# Antibody Fv design against a Devosia plasmid stabilization protein

This site asks a binder to handle charge and grease at once. Arginines and acidic residues line a helical face of the target, a plasmid stabilization protein from Devosia, while aromatic, aliphatic and proline side chains lie close by. An antibody must cover the nonpolar surface without stranding the charges. All structures and outcomes here are computational predictions, not experimental measurements.

Target sequence: MPLKIKRLPLARADRLDIWLHIAADNISAADRLTDRLDEIVHRLSEFPEAGPSRPELGAGIRLYPVDNFLIFYRVAGDAIEIVRILHAARDITPDLLSD

Starting Fv: VH: EVKLVESEGGLVQPGSSMKFSCTASGFDFELFMMAWVRQVPGKGLEWVANIFVLGDPKDYLDSLKSRFIISRDNAKNILYLQMSSLKSEDTATYYCARQDLSRGMEYWGQGTTLTVSS VL: DIVMTQSQKFMSTSVGDRVSVTCKASQNIDYFVAWYQQKPGQSPKALIYSASYRLSGVPDRFTGSGSGTDFTLTINNVQSEDLAYFCQQYYNLRSTFGGGTKLEIK

A model of the two together, with the target as the first chain:
């Protein structure tokens, strides 16, 4: 049974920022990437163990790669919480994943 | 530039054991689920096993789970398939593939052939 | 396990034709279907994911359609190297394949 999906405020902002950045050059590519991000979030609600653990970034934190981006998430009760969506080349620290 | 390279195949007798490896390069191996798929000559593709990023969970085709073991070494970027009590029906080309939740199996190795014959 | 059925094992066609390769799932798998091309002696090459989206570098003469249980790969302008096509479900992680459809080019 899939977990409930809870997108934290920063993850929602990240998704918009990604779309805006790419859409400046190619709207169709921006739509396709954000559709794929949404699809992966859904799949992670069904298969939450698919991404590796990163406990050094926060308790219960896992990530899943999508193109040049990383979806950071954790399981909280009966929900999957999408914490951040960040570019893979970015220097990822625990501060970036704090609420 | 994603590259998956299976170890050399071989000819073995029934009842033998064999271990295939698949060396990955061009991507962060530790971030991805992996799978083995086989193809009997002249036949279709048959999913064999998959393994999650930390080495567990694992899953197998039901008929193979008592004889086949999938494993991974994330430090070396290597996927393994240990096969025991081999039978003539295990004769096939074995492929490693990178498994993705949204795209299936976009990247495949070149394949390695196992022949089990008396 | 989810059974993927490609009812046509062989299809006769000619260079330049349009052909449709079909695949039927034993249960609703939404759109979690991939299509692969395989040439003799080579590994499968991914063409389509999510039933209808082409992978990078795949010509637009390949199109995918369908959802639920019925899926189609349409090949426009068939070429002499178009050989075998497989569907795959990845609705679950036991990613089963169809039996394949081989094009016989006249």
């Amino acid at each position: 049974m899939p977990l409930k999906i809870k997108r934290l405020p920063l993850a929602r902002a990240d998704r918009l920022d990604i779309w805006l950045h790419i859409a400046a050059d190619n709207i169709s590519a921006a739509d396709r990437l954000t559709d794929r991000l949404d699809e992966i979030v859904h799949r992670l609600s069904e298969f939450p163990e698919a991404g590796p653990s990163r406990p050094e970034l926060g308790a219960g934190i896992r990530l899943y790669p999508v193109d040049n981006f990383l979806i950071f998430y954790r399981v909280a009760g009966d929900a999957i919480e999408i914490v951040r969506i960040l570019h893979a080349a970015r220097d990822i620290t625990p501060d970036l994943l704090s609420d | 530039e994603v590259k998956l390279v299976e170890s050399e195949g071989g000819l073995v007798q029934p009842g033998s054991s064999m271990k295939f490896s698949c060396t990955a390069s061009g991507f962060d191996f530790e971030l991805f689920m992996m799978a083995w798929v086989r193809q009997v000559p002249g036949k279709g593709l048959e999913w064999v096993a998959n393994i999650f990023v930390l080495g567990d969970p694992k899953d197998y085709l039901d008929s193979l789970k008592s004889r086949f073991i999938i494993s991974r070494d994330n430090a070396k970027n290597i996927l393994y398939l240990q096969m025991s009590s081999l039978k003539s029906e295990d004769t096939a080309t074995y492929y490693c593939a990178r498994q993705d939740l949204s795209r299936g199996m976009e990247y495949w190795g070149q394949g390695t052939t196992l022949t089990v014959s008396s | 396990d989810i059974v993927m059925t490609q009812s046509q094992k062989f299809m006769s066609t000619s260079v330049g034709d349009r052909v449709s390769v079909t695949c039927k799932a034993s249960q609703n798998i939404d759109y979690f279907v991939a299509w692969y091309q395989q040439k003799p002696g080579q590994s499968p090459k991914a063409l389509i994911y999510s039933a209808s989206y082409r992978l990078s570098g795949v010509p637009d003469r390949f199109t995918g359609s369908g959802s639920g249980t019925d899926f189609t790969l349409t090949i426009n302008n068939v070429q002499s190297e178009d050989l075998a096509y497989f569907c795959q479900q990845y609705y679950n992680l036991r990613s089963t394949f169809g039996g394949g459809t081989k094009l016989e080019i006249k």

Numbering is sequential along each chain. Antibody residues are marked VH or VL. Each round is compared with the parent sequence, the best design up to that point.

## Round 1: VH Arg103His

VH Arg103His ranks worse than the parent sequence. The CDR-H3 arginine rests against target Arg36 despite their like charges. Histidine should ease that repulsion, but the variant cannot be placed reliably, so contacts do not explain the decline.

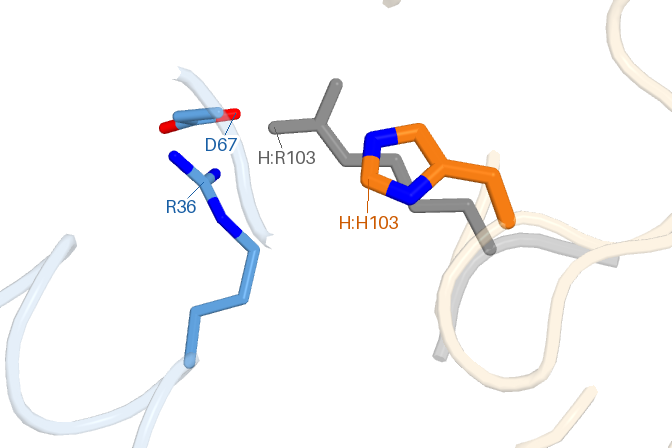
VH Arg103His near target Arg36 and Asp67, with the old side chain gray, the new one orange and target residues blue. Throughout, dashed lines are the polar contacts of just the one model drawn; a bond that most other predictions lack is treated as absent in the text.

## Round 2: VH Val53Glu and VL Leu93Phe

Together, VH Val53Glu and VL Leu93Phe rank far worse. The CDR-H2 valine covers target Ala50, Gly51 and Pro52, and the CDR-L3 leucine meets target Phe47. The variant's placement is uncertain. Charge on a nonpolar patch or an oversized ring could each be responsible.

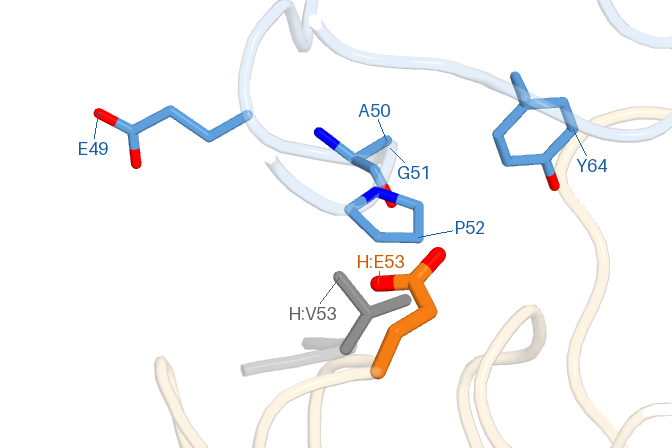
VH Val53Glu with target Glu49, Ala50, Gly51, Pro52 and Tyr64.

## Round 3: VL Ser50Trp and VL Tyr91Leu

The pair VL Ser50Trp and VL Tyr91Leu ranks far worse. In the parent sequence, the CDR-L2 serine hydrogen-bonds to target Glu39, and the CDR-L3 tyrosine makes a backbone hydrogen bond with target Arg43. No dependable binding mode emerges. Tryptophan may crowd a spot suited to a small hydroxyl, though neither mutation is tested alone.

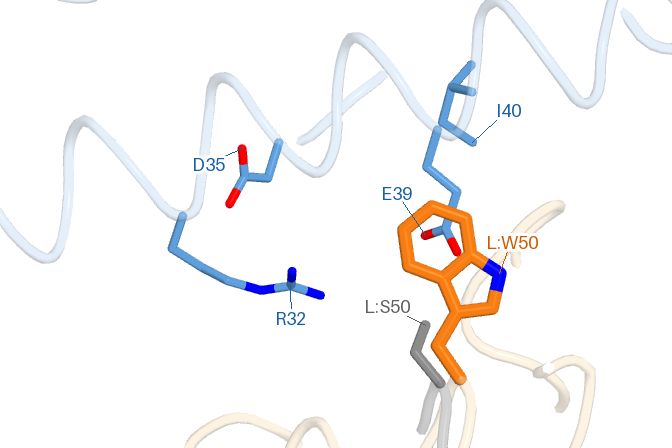
VL Ser50Trp, laid onto the earlier design's pose, with target Arg32, Asp35, Glu39 and Ile40.

## Round 4: VH Leu31Gly

With VH Leu31Gly, the design ranks far worse. This CDR-H1 leucine lies against target Pro52, Leu63 and Pro65, and without it the complex is poorly defined. Glycine probably leaves that hydrophobic patch uncovered and may also loosen the loop.

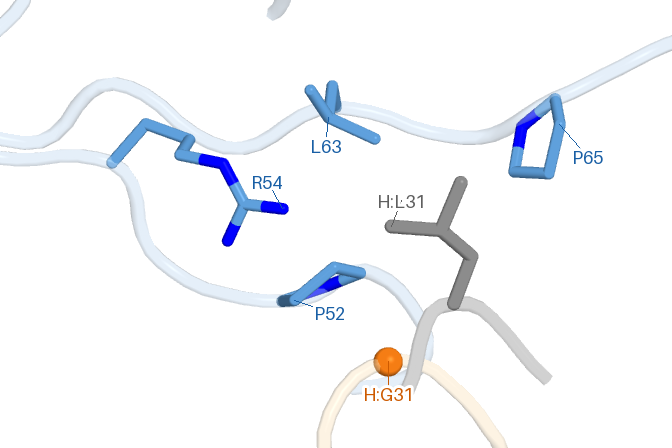
VH Leu31Gly with target Pro52, Arg54, Leu63 and Pro65.

## Round 5: VH Glu30Leu

VH Glu30Leu ranks far worse. The CDR-H1 glutamate forms a salt bridge with target Arg54, which leucine cannot do. Losing that pairing is a plausible cause, although the variant's geometry is too uncertain to confirm it.

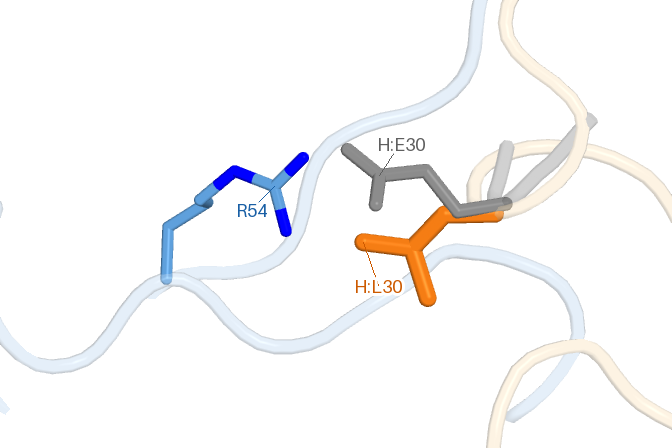
VH Glu30Leu, laid onto the earlier design's pose, with target Arg54.

## Round 6: VH Leu54Asp

With VH Leu54Asp, the design ranks far better and becomes the parent sequence. The CDR-H2 leucine only grazes target Ser53. Aspartate hydrogen-bonds to that serine's side chain and backbone and forms a salt bridge with target Arg62. A carboxylate appears to suit this polar edge, enough to outweigh the loss, in this model, of the bridge from VH Asp100 to target Arg36.

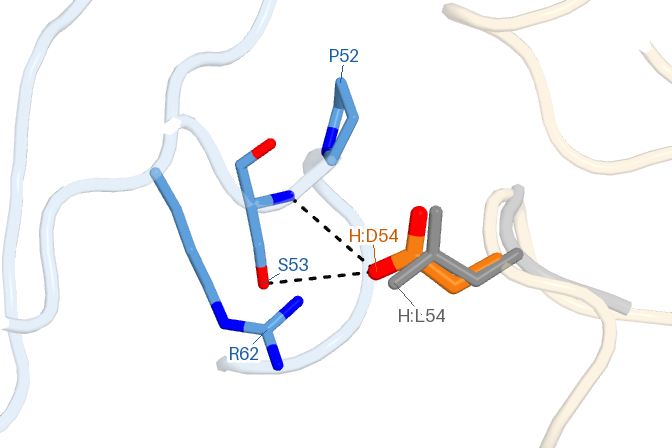
VH Leu54Asp with target Pro52, Ser53 and Arg62.

## Round 7: VH Arg103Leu

VH Arg103Leu ranks better and is carried forward. Leucine keeps the contact with target Arg36 without bringing a positive charge. VH Ser102 also gains contact with target Glu39, and VL Tyr49 with target Arg36. Since histidine ranks worse here, removing charge seems insufficient, and an aliphatic surface against the target's arginine probably matters too.

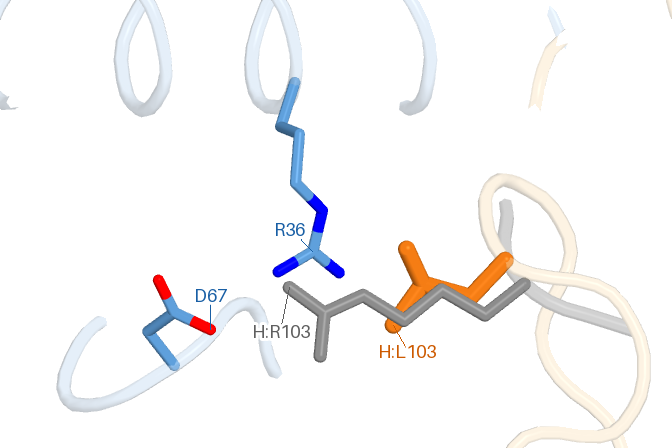
VH Arg103Leu with target Arg36 and Asp67.

## Round 8: VL Tyr49Gln

The framework mutation VL Tyr49Gln ranks worse. Tyrosine leans on target Arg36, whereas glutamine makes no lasting contact with the target. An aromatic ring offers arginine a broad surface that a flexible amide likely cannot match.

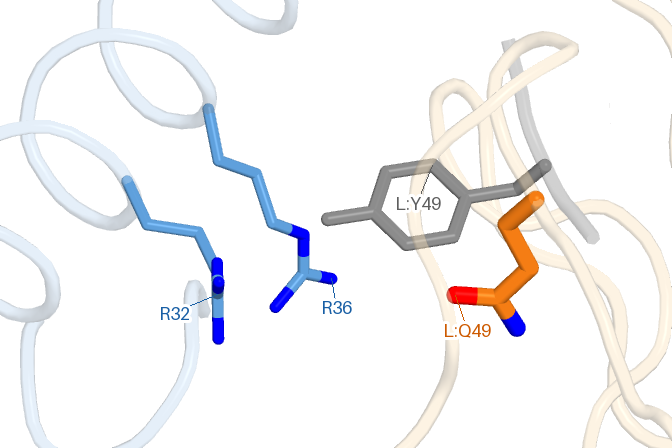
VL Tyr49Gln with target Arg32 and Arg36.

## Round 9: VH Leu101Phe and VL Tyr31Gly

Combining VH Leu101Phe with VL Tyr31Gly ranks far worse. The CDR-H3 leucine nestles among target Arg43, Leu44, Phe47, Ala50 and Tyr64, with backbone hydrogen bonds to Arg43 and Tyr64. Phenylalanine loses those bonds and the contacts with Leu44 and Phe47, suggesting that it seats poorly.

In CDR-L1, glycine gives up the tyrosine's contact with target Glu39. VH Met33 and VH Val53 also leave target Ala50. The cost cannot be divided between the mutations.

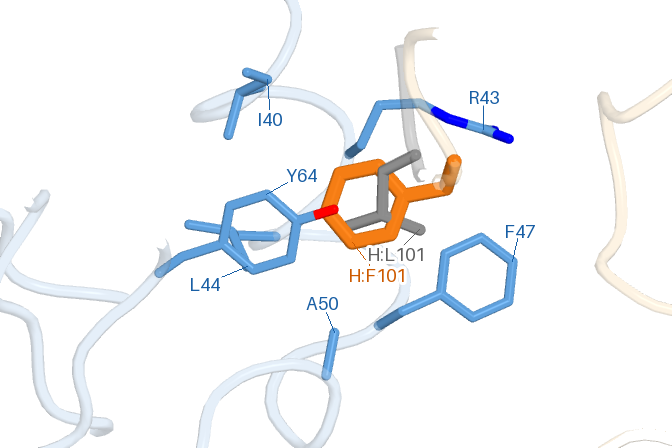
VH Leu101Phe with target Ile40, Arg43, Leu44, Phe47, Ala50 and Tyr64.

## Round 10: VH Phe52Leu and VH Asp54Gly

VH Phe52Leu with VH Asp54Gly, both in CDR-H2, ranks worse. Phenylalanine spans target Glu49 and Ala50, but leucine reaches only Glu49, and VH Val53 loses Ala50 too. The aspartate, which in this parent's model only brushes target Pro52, Ser53 and Arg62, gives way to a glycine with no persistent contact. Either trimming could weaken the loop's fit.

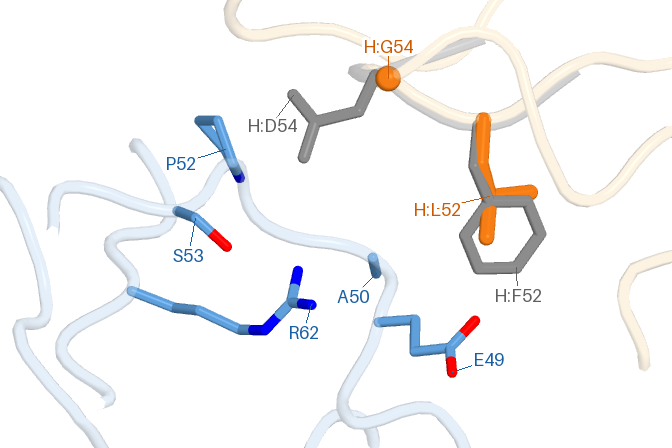
VH Phe52Leu and VH Asp54Gly with target Glu49, Ala50, Pro52, Ser53 and Arg62.

## Round 11: VL Tyr31Met

VL Tyr31Met ranks about level with the parent sequence, which stays. Tyrosine touches target Glu39, while methionine settles on no target residue. That contact therefore seems dispensable, at least with methionine as the replacement.

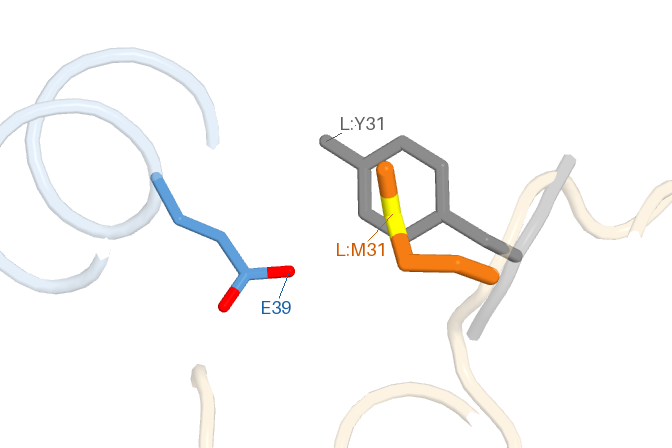
VL Tyr31Met with target Glu39.

## Round 12: VH Asp100Met and VL Tyr31Asn

The variant carrying VH Asp100Met and VL Tyr31Asn ranks far worse. The CDR-H3 aspartate forms a salt bridge with target Arg36 and a hydrogen bond with target Tyr64. Methionine merely skims target Tyr64 and Pro65, and asparagine retains only a faint touch on target Glu39. VH Ser102 loses its packing against that glutamate, and VL Tyr49 leaves target Arg36. Round 11 makes the lost carboxylate the likelier cause, without clearing the asparagine.

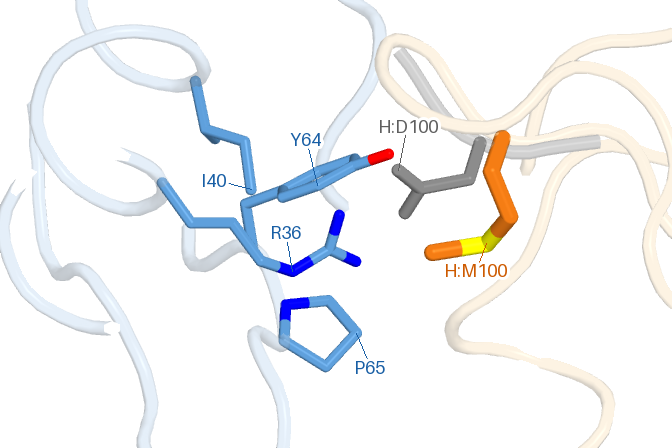
VH Asp100Met with target Arg36, Ile40, Tyr64 and Pro65.

## Round 13: VL Tyr53Trp and VL Leu93Gln

VL Tyr53Trp plus VL Leu93Gln ranks worse. Both positions keep their partners, target Arg32 for the CDR-L2 ring and target Phe47 for the CDR-L3 side chain, but VL Tyr49 loses target Arg36. The larger ring may disturb that neighbour, or the polar amide may suit phenylalanine less well than leucine does.

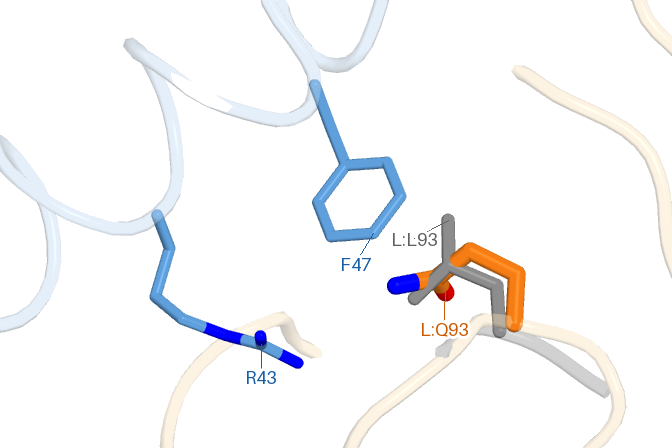
VL Leu93Gln with target Arg43 and Phe47.

## Round 14: VH Val53Pro and VL Tyr90Asp

With VH Val53Pro and VL Tyr90Asp, the design ranks better, and both mutations enter the parent sequence. Proline keeps valine's contacts with target Ala50 and Pro52, though not Gly51. The CDR-L3 aspartate preserves tyrosine's backbone hydrogen bond with target Arg43. VH Asp54 gains packing against target Pro52 and recovers its hydrogen bonds to Ser53, while VH Met33 leaves target Ala50.

Proline may brace CDR-H2, and the new acid may complement the arginine-rich surface, but neither can be credited alone.

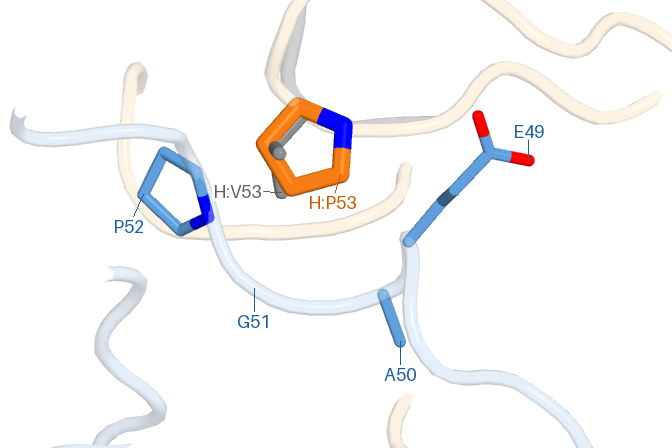
VH Val53Pro with target Glu49, Ala50, Gly51 and Pro52.

## Round 15: VH Asp100Ala

VH Asp100Ala ranks worse. The salt bridge to target Arg36 and hydrogen bond to target Tyr64 give way to a glancing contact with Tyr64. VH Leu101 also loses its backbone hydrogen bond to target Arg43. As with methionine, the missing carboxylate offers an explanation, and it may normally help position the loop.

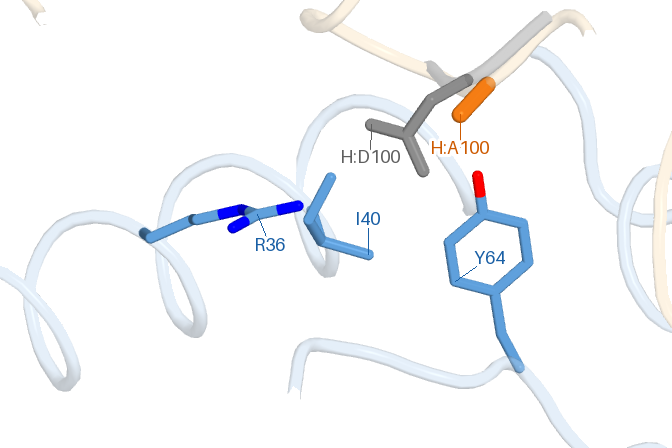
VH Asp100Ala with target Arg36, Ile40 and Tyr64.

## The resulting design

The best design is that of round 14, carrying VH Val53Pro, VH Leu54Asp, VH Arg103Leu and VL Tyr90Asp. It ranks far better than the start, and its interface is predicted with confidence.

Final Fv: VH: EVKLVESEGGLVQPGSSMKFSCTASGFDFELFMMAWVRQVPGKGLEWVANIFPDGDPKDYLDSLKSRFIISRDNAKNILYLQMSSLKSEDTATYYCARQDLSLGMEYWGQGTTLTVSS VL: DIVMTQSQKFMSTSVGDRVSVTCKASQNIDYFVAWYQQKPGQSPKALIYSASYRLSGVPDRFTGSGSGTDFTLTINNVQSEDLAYFCQQDYNLRSTFGGGTKLEIK

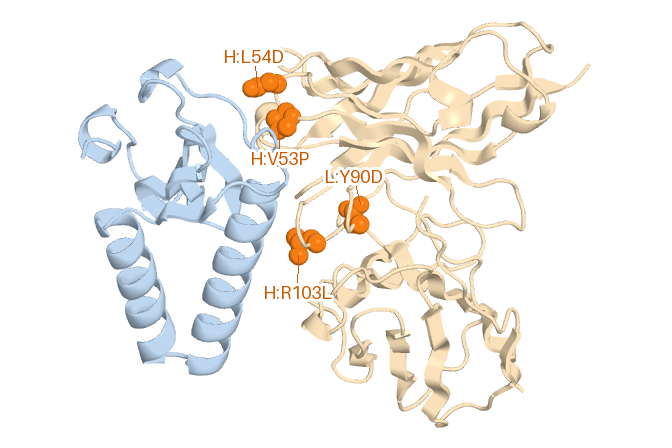
The whole final complex, with the target pale blue, the binder pale orange and side chains that differ from the start as orange spheres.

## What the target wants

The predictions favor acids facing the target's arginines: VH Asp54 at Ser53 and Arg62, and VH Asp100 at Arg36 and Tyr64. VH Glu30 also appears worth keeping, although its bridge to target Arg54 is not seen in the final model. Target Arg36 seems to prefer aliphatic and aromatic cover from VH Leu103 and VL Tyr49.

The nonpolar patches are served by VH Leu31 at target Leu63 and Pro65, VH Leu101 among Leu44, Phe47 and Tyr64, and VH Phe52 and Pro53 around Ala50. VL Ser50 supplies a hydroxyl to target Glu39, and VL Leu93 covers target Phe47. Apart from VH Leu31, these are varied only in pairs, so the support is weaker. VL 31 tolerates methionine.

The predictions argue against stripping the VH acids, shrinking VH Leu31, or placing arginine or histidine at VH 103. More tentatively, they discourage charge at VH 53 and bulkier side chains at VH 101, VL 50, VL 53 and VL 93.